Antibody Fv designs against a HicA family toxin

The target, a bacterial type II toxin-antitoxin system HicA family toxin: MNLPRDIDFSELIKKLKKIGYMIDRQKGSHIRLKTEINGEHHITVPAPAHDPIKIGTLNNIILDVSEHMGISKKEMIYKLFD

The starting Fv: VH: EVQLVESGGGLVQPGGSLRLSCATSGYTEDFYVIHWVRQAPGKGLEWVASIYSSSGTTNYNQRFKGRFTISLDKSKRTAYLQMNSLRAEDTAVYYCASGYNAVLDYWGQGTLVTVSS VL: DIQMTQSPSSLSASVGDRVTITCRASQSISGFVRILLHWYQQKPGKAPKVLISYVSNLESGVPSRFSGSGSGTDFTLTISSLQPEDFATYYCQHMYNRRITFGQGTKVEIK

Predicted starting complex, target first:
């Protein structure tokens, strides 16, 4: 299953919040999110000036999240983007 | 189908080193996880280390950090466990196991490491 | 890290008995996506195999007499009618912060 194309910053943030991430800090060209689910984990998302998010960047974020949450990348894509 | 084959076990003296190999095949995706899990004679399962194929991220049981190192050569589809400063307590069958998530879906048959003087 | 404690360490039962094995986490485990608690069976001389993933998901090819349940700190594996081929050691397993912990195992023997 492939990643969605042309996802923007605000949409990704909304999806990550639904699975238990919260904005930790916002600084310049990126936002740091944090979760305590399955242990503490931080991720960085590029700011909206880089919309739509590049597919390689989105892939790396989703992999990092899926590895932390203990489910496959395919299942994480399904959970996030339906 | 995913298959895992361990090799490199054997007899080694205390203080010695040994490198185990886990040859893998059959993955349809390149975001799998390889684990090493050991089992001392008559004892339970003990997780040693893992490596995520896509991110290269490694994780260790703190008991072995500094003595054991996991690595993955993607071109050879082979994971390794480098074990240094071996002790009698490290005597065990060493399994490699894998999956696409936190579940250990696939297991090799194990390779025996005996550490004795 | 989270420790996983199984009870009993061993048990002896007759064919047809209902068997319950418990796994207790040293602190509550929960997940927004899924609870990372899994059960494995290991027969003598063989590698383990997964029976149940994510608390209660019965893996393909596993007989329906196996089931799992639980939440918080307490999780159970149940065999509703023990069969001769169920003679094995059973392990629970959890992942926290990408580190894996197994329970110490429960050996099931046929009486």

The site centered on the target's Gly70, Ile71 and Ser72, a short loop between a helix bearing Leu63, Asp64 and Glu67 and another bearing Lys73, Lys74 and Glu75. Heavy-chain CDR-H3 met the loop, with CDR-H1 and CDR-H2 against the flanking helices. The light chain also reached both helices and extended over target Ile19, Ile37 and Asn38. Numbering is sequential along each chain, rather than by an antibody scheme. All structures and binding effects described here were computed, not measured.

1. The light-chain swap p.Arg34Lys was predicted to be severely damaging relative to the starting Fv, the first incumbent. In CDR-L1, Arg34 had formed a salt bridge with target Glu75. Lysine kept the charge but lacked the broad guanidinium group, and the complex could no longer be modelled reliably, so no contacts were available to explain the loss.

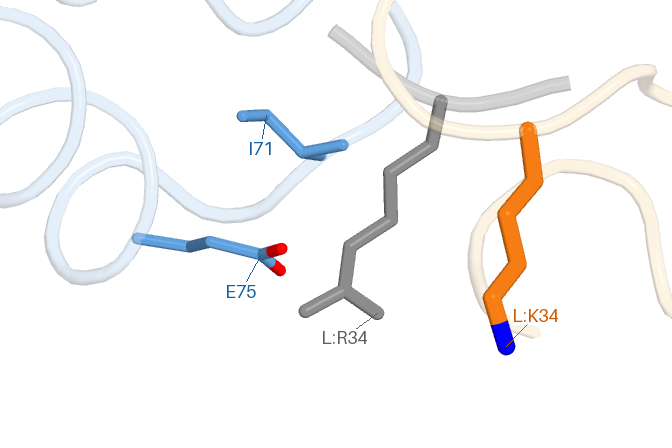
Light-chain p.Arg34Lys, with the old side chain gray, the new one orange, and target Ile71 and Glu75 blue. Only one of the repeated predictions is pictured each time, with dashes for its possible hydrogen bonds; the description keeps to bonds found in a majority of the models.

2. Combining heavy-chain p.Ser54Tyr with light-chain p.Ser30Ile and p.Tyr96Val was predicted to be very damaging. Heavy-chain Ser54 had rested against target Leu63, light-chain Tyr96 had covered target Asn38 and Gly39, and light-chain Ser30 had been peripheral. No dependable binding geometry emerged. Crowding near Leu63 or loss of the aromatic cover could have been responsible.

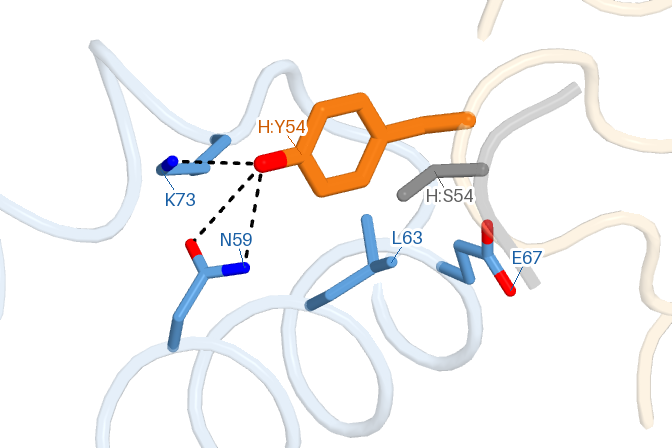
Heavy-chain p.Ser54Tyr with target Asn59, Leu63, Glu67 and Lys73.

3. Heavy-chain p.Ala102Ser, in CDR-H3, was predicted to be strongly advantageous, and this design became the incumbent. Alanine had sat against target Gly70, joined to it by a main-chain hydrogen bond. Serine preserved that arrangement and added a hydrogen bond from its hydroxyl to the Gly70 backbone, while light-chain Arg34 gained contact with target Ile71. Glycine leaves its backbone accessible, which probably suited a small polar partner.

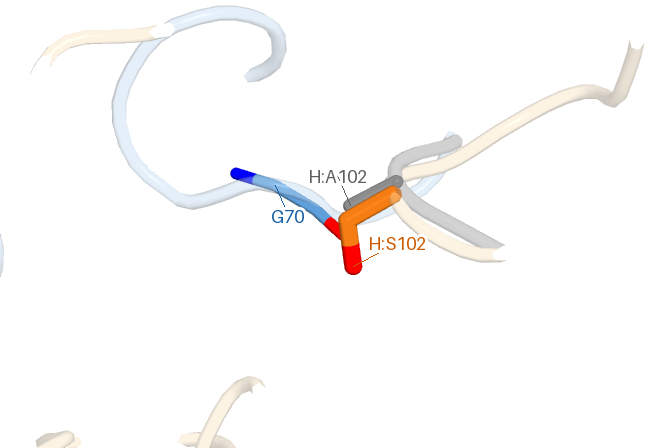
Heavy-chain p.Ala102Ser beside target Gly70.

4. Heavy-chain p.Phe31Val came with light-chain p.Leu36Trp and p.Tyr96Asn, a set predicted to be highly damaging. Heavy-chain Phe31 had spanned a patch including target Leu63, Glu67 and Lys73, while light-chain Leu36 had touched target Gly70 and light-chain Tyr96 the Asn38 loop. The variant could not be placed with confidence. It may have suffered from losing aromatic surface or from forcing an indole against the Gly70 loop.

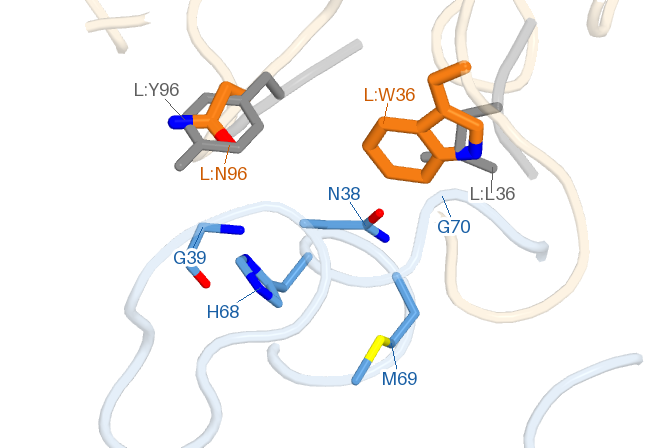
Light-chain p.Leu36Trp and p.Tyr96Asn with target Asn38, Gly39, His68, Met69 and Gly70.

5. The pairing of heavy-chain p.Phe31Asp and light-chain p.Asn57Ser was predicted to be damaging. In CDR-H1, aspartate gave up the ring's contacts with target Leu63, Ser66, Glu67, Ser72 and Lys73 and found no lasting partner in this design. Light-chain position 57 had no stable contact before or after. That made the heavy-chain swap the more visible suspect, although an indirect effect through CDR-L2 remained possible.

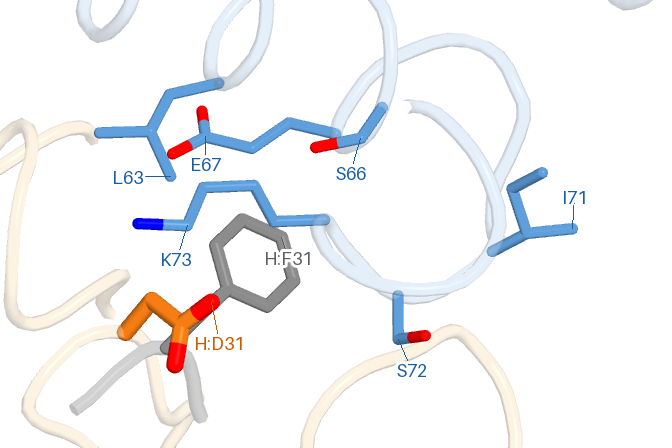
Heavy-chain p.Phe31Asp among target Leu63, Ser66, Glu67, Ser72 and Lys73.

6. Together, heavy-chain p.Thr57Asn and p.Asn101Thr were predicted to be damaging. Asn57 retained the hydrogen bond that threonine had made to target Glu67, and Thr101 stayed against target Ile71 while also reaching Ser72. These contacts did not account for the decline.

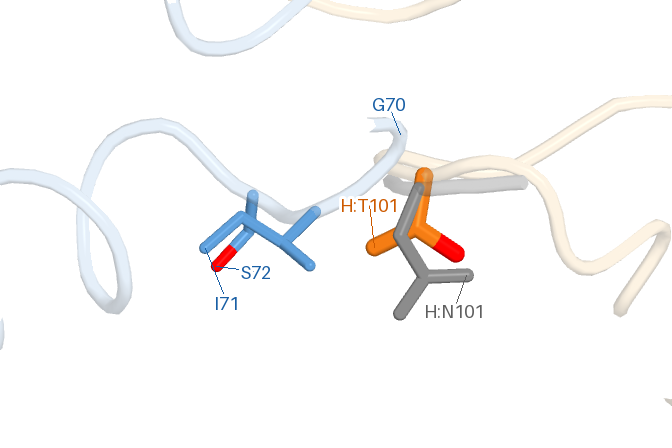
Heavy-chain p.Asn101Thr at target Gly70, Ile71 and Ser72.

7. A design carrying heavy-chain p.Ser55Gly and p.Tyr100His plus light-chain p.Tyr54Arg was predicted to be severely damaging. In the incumbent, heavy-chain Ser55 had hydrogen-bonded to target Glu67 and light-chain Tyr54 to the target Gly70 backbone, whereas heavy-chain Tyr100 only grazed the site. The new complex was too uncertain to read. Glycine necessarily removed the hydroxyl and may have loosened CDR-H2, but its effect was not isolated.

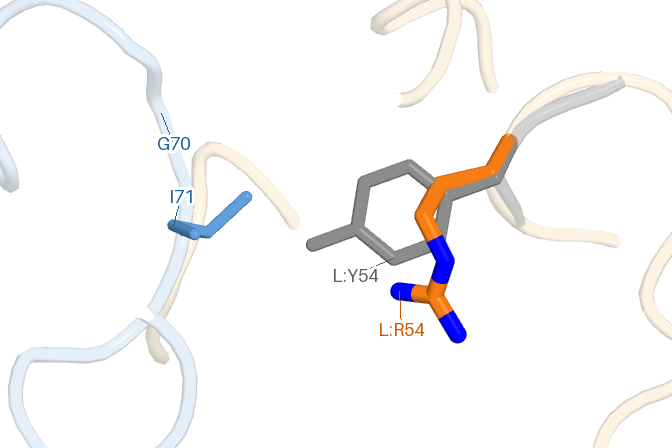
Light-chain p.Tyr54Arg, laid onto the earlier design's pose, near target Gly70 and Ile71.

8. Light-chain p.Phe32Ile was predicted to be tolerated, with essentially no change, and the incumbent stayed. Isoleucine lay against target Ile19 and Ile37 as phenylalanine had, suggesting that this hydrophobic patch did not require a ring. Elsewhere in the light chain, Arg98 lost hydrogen bonds to target His41 and the Asp64 backbone, and Arg34 approached the like charge of target Lys79, without evident net cost.

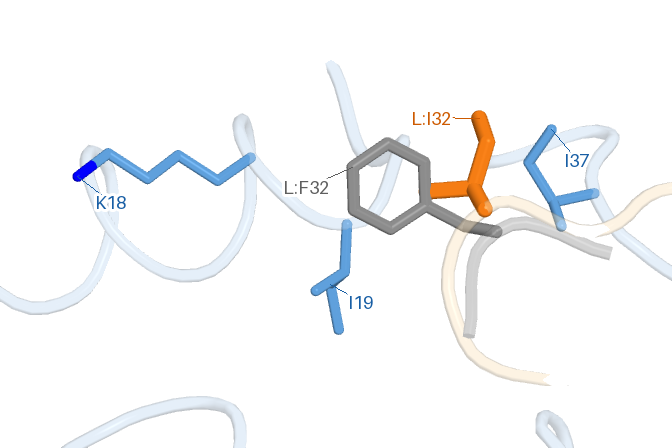
Light-chain p.Phe32Ile with target Lys18, Ile19 and Ile37.

9. Heavy-chain p.Phe31Asp and p.Ser54Ala, joined by light-chain p.Arg34Lys, were predicted to be advantageous, and all three were carried forward. Heavy-chain Asp31 now lay against target Lys73 and hydrogen-bonded to its backbone, plausibly because carboxylates suit the free amides at the start of a helix. Heavy-chain Ala54 offered a nonpolar methyl to target Leu63. In the light chain, Lys34 kept the salt bridge to target Glu75, Phe32 reached target Lys79 and Asn97 bonded to target His68, although Arg98 released target His41. Two of these swaps had appeared in damaging designs 1 and 5, so their effects apparently depended on the surrounding sequence, and no single swap could take the credit.

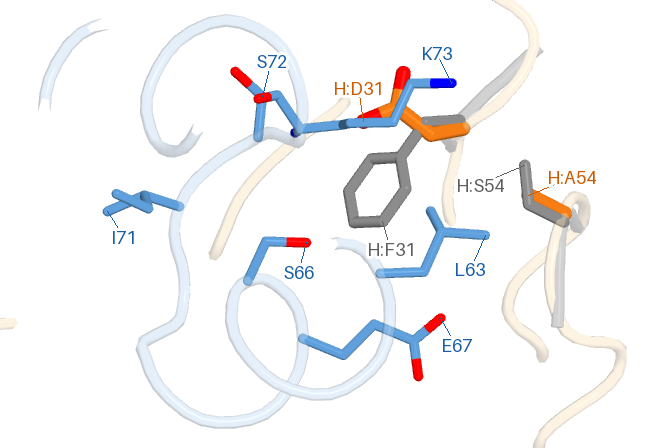
Heavy-chain p.Phe31Asp and p.Ser54Ala with target Leu63, Ser66, Glu67, Ser72 and Lys73.

10. The heavy-chain reversion p.Asp31Phe, made alongside light-chain p.Arg98Lys, was predicted to be damaging. Phenylalanine recovered contact with target Leu63 and Ser72 but forfeited the Lys73 backbone bond. In CDR-L3, arginine had bridged target Asp64 and Glu67, whereas lysine held only Glu67, and neighboring Asn97 lost its bond to target His68. A guanidinium probably spanned the acidic pair better, though either swap could have contributed.

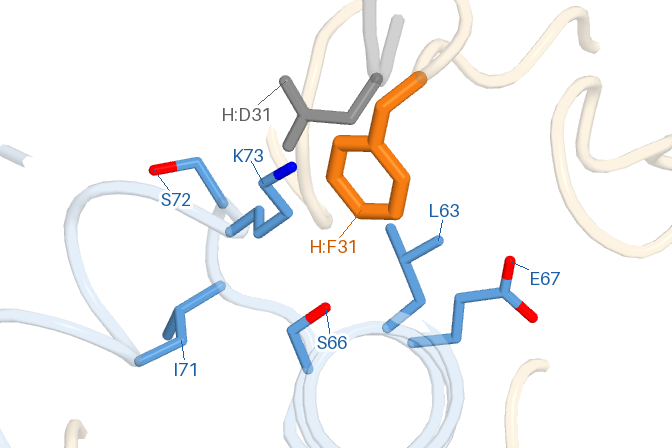
Heavy-chain p.Asp31Phe facing target Leu63, Ser66, Glu67, Ser72 and Lys73.

11. Heavy-chain p.Tyr100Leu and p.Asn101Arg with light-chain p.Met95Ile gave a result predicted to be damaging. Locally little changed: heavy-chain Leu100 remained marginal, Arg101 stayed on target Ile71, and light-chain Ile95 shed only faint contacts. The light chain gained some interactions elsewhere, but heavy-chain Glu29, Asp31 and Ser55 lost their polar links to target Lys74, Lys73 and Glu67, respectively. This suggested that the Fv had shifted at the heavy chain's expense.

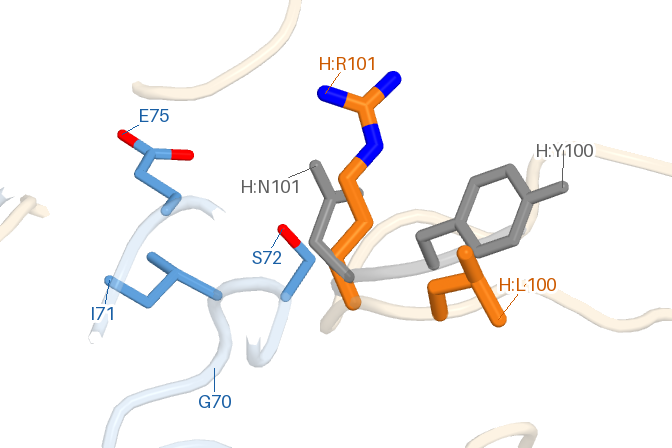
Heavy-chain p.Asn101Arg and p.Tyr100Leu near target Gly70, Ile71, Ser72 and Glu75.

12. Introducing tyrosines through heavy-chain p.Asp30Tyr and light-chain p.Ser30Tyr was predicted to be very damaging. The original residues had only skimmed target Lys73 and Asn38, respectively, and neither ring settled on the target. In the heavy chain, Glu29 lost its salt bridge to target Lys74, Asp31 its bond to target Lys73, and Ser102 its close fit against target Gly70. Added bulk at the rim may thus have disturbed more central contacts.

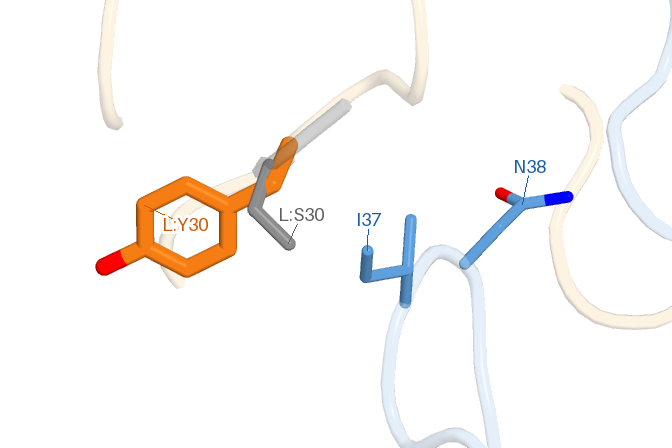
Light-chain p.Ser30Tyr beside target Ile37 and Asn38.

13. Heavy-chain p.Asp31Phe and p.Tyr100Glu, together with light-chain p.Lys34Arg, were predicted to be damaging. The restored arginine maintained the salt bridge with target Glu75, and the glutamate merely brushed target Ser72. Phenylalanine again sacrificed the bond to the target Lys73 backbone, while heavy-chain Ser102 lost its main-chain bond and snug contact with target Gly70. A weaker hold on the target backbone was a plausible cause, but could not be assigned to one swap.

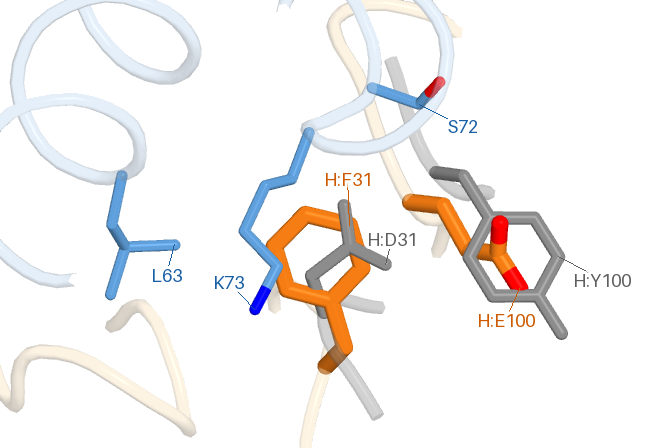
Heavy-chain p.Asp31Phe and p.Tyr100Glu with target Leu63, Ser72 and Lys73.

14. Heavy-chain p.Thr57Arg and light-chain p.Ser30Ile were predicted to be advantageous as a pair, and both entered the incumbent. By then, Thr57 in CDR-H2 scarcely reached target Glu67. The longer, positive arginine lay against target Asp64 and formed salt bridges with both Asp64 and Glu67. Light-chain Ile30 remained peripheral, near target Ile37 and Asn38, and light-chain Asn97 lost its bond to target His68. Charge complementarity was the likelier source of the gain, although the arginine was never tested alone.

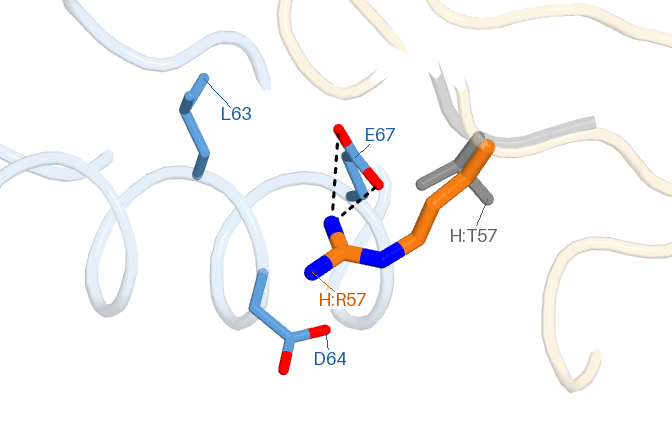
Heavy-chain p.Thr57Arg opposite target Leu63, Asp64 and Glu67.

15. The combination of heavy-chain p.Arg57Ser with light-chain p.Leu36Pro and p.Tyr54Leu was predicted to be damaging. Serine surrendered the salt bridges to target Asp64 and Glu67, proline lost leucine's contact with target Gly70, and light-chain Leu54 made no consistent contact. Heavy-chain Ser102 also lost its side-chain bond to Gly70. New contacts from light-chain Phe32 to target Met69, Ile71 and Met76 apparently did not compensate.

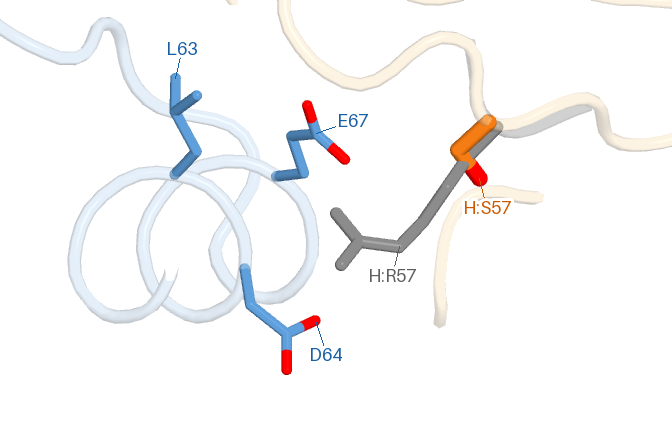
Heavy-chain p.Arg57Ser opposite target Leu63, Asp64 and Glu67.

16. On its own, light-chain p.Tyr54Val was predicted to be tolerated, roughly matching the incumbent without replacing it. This CDR-L2 tyrosine now made only glancing contact with target Gly70, Ile71 and Glu75, so probably little was lost when valine fell short of them. Light-chain Asn97 meanwhile settled against target His68 and regained its hydrogen bond.

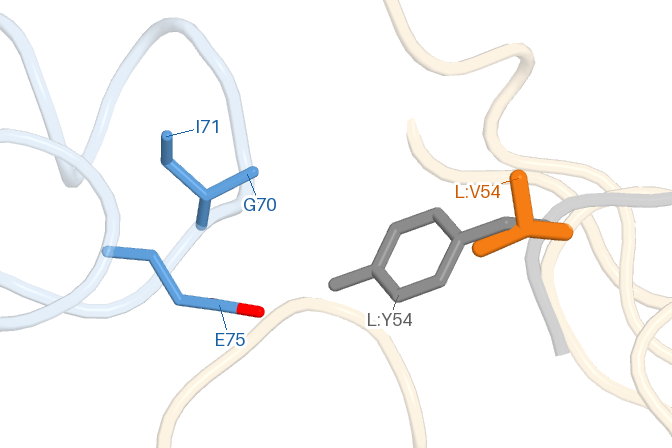
Light-chain p.Tyr54Val near target Gly70, Ile71 and Glu75.

The best overall was design 14, which had a confidently modelled interface and was predicted to be far better than the start. It carried heavy-chain p.Phe31Asp, p.Ser54Ala, p.Thr57Arg and p.Ala102Ser, with light-chain p.Ser30Ile and p.Arg34Lys.

Its sequence: VH: EVQLVESGGGLVQPGGSLRLSCATSGYTEDDYVIHWVRQAPGKGLEWVASIYSASGRTNYNQRFKGRFTISLDKSKRTAYLQMNSLRAEDTAVYYCASGYNSVLDYWGQGTLVTVSS VL: DIQMTQSPSSLSASVGDRVTITCRASQSIIGFVKILLHWYQQKPGKAPKVLISYVSNLESGVPSRFSGSGSGTDFTLTISSLQPEDFATYYCQHMYNRRITFGQGTKVEIK

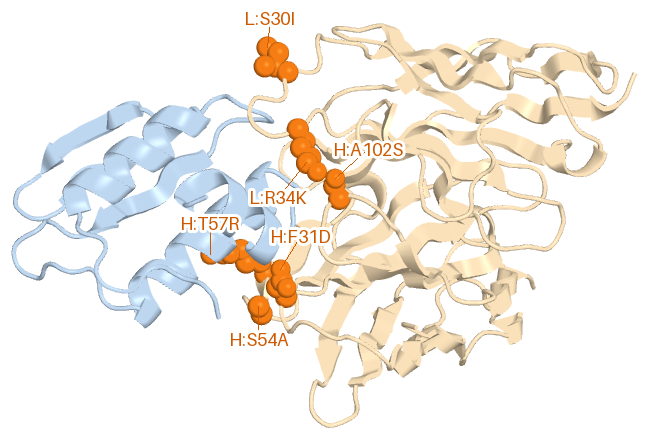
The final complex, with the target pale blue, the Fv pale orange and side chains that differ from the start as orange spheres.

The predictions favored a binder that held the target's exposed backbone and complemented the charges on either side. The clearest preference was for a small hydroxyl-bearing residue, serine, at heavy-chain 102 against target Gly70, with light-chain Leu36 alongside. The target's Asp64 and Glu67 were best served by arginines at heavy-chain 57 and light-chain 98, supported by heavy-chain Tyr52 and Ser55, while a compact heavy-chain Ala54 met target Leu63. On the other helix, heavy-chain Glu29 and Asp31 supplied carboxylates for target Lys74 and the Lys73 backbone, and light-chain 34 supplied a positive charge for target Glu75. Heavy-chain Asp31 and light-chain Lys34, however, were favored only in combination with other swaps. Hydrophobic residues at light-chain 32 and 33 covered the target's Ile19 patch, and light-chain Tyr96 and Asn97 held its Asn38 loop.

On the evidence of combined swaps, the predictions argued against shortening the arginines at the acidic pair, placing tyrosines at position 30 of both chains, or replacing light-chain Leu36 or Tyr96. They also cautioned against peripheral changes that loosened the heavy chain's hold on the target backbone at Gly70 and Lys73.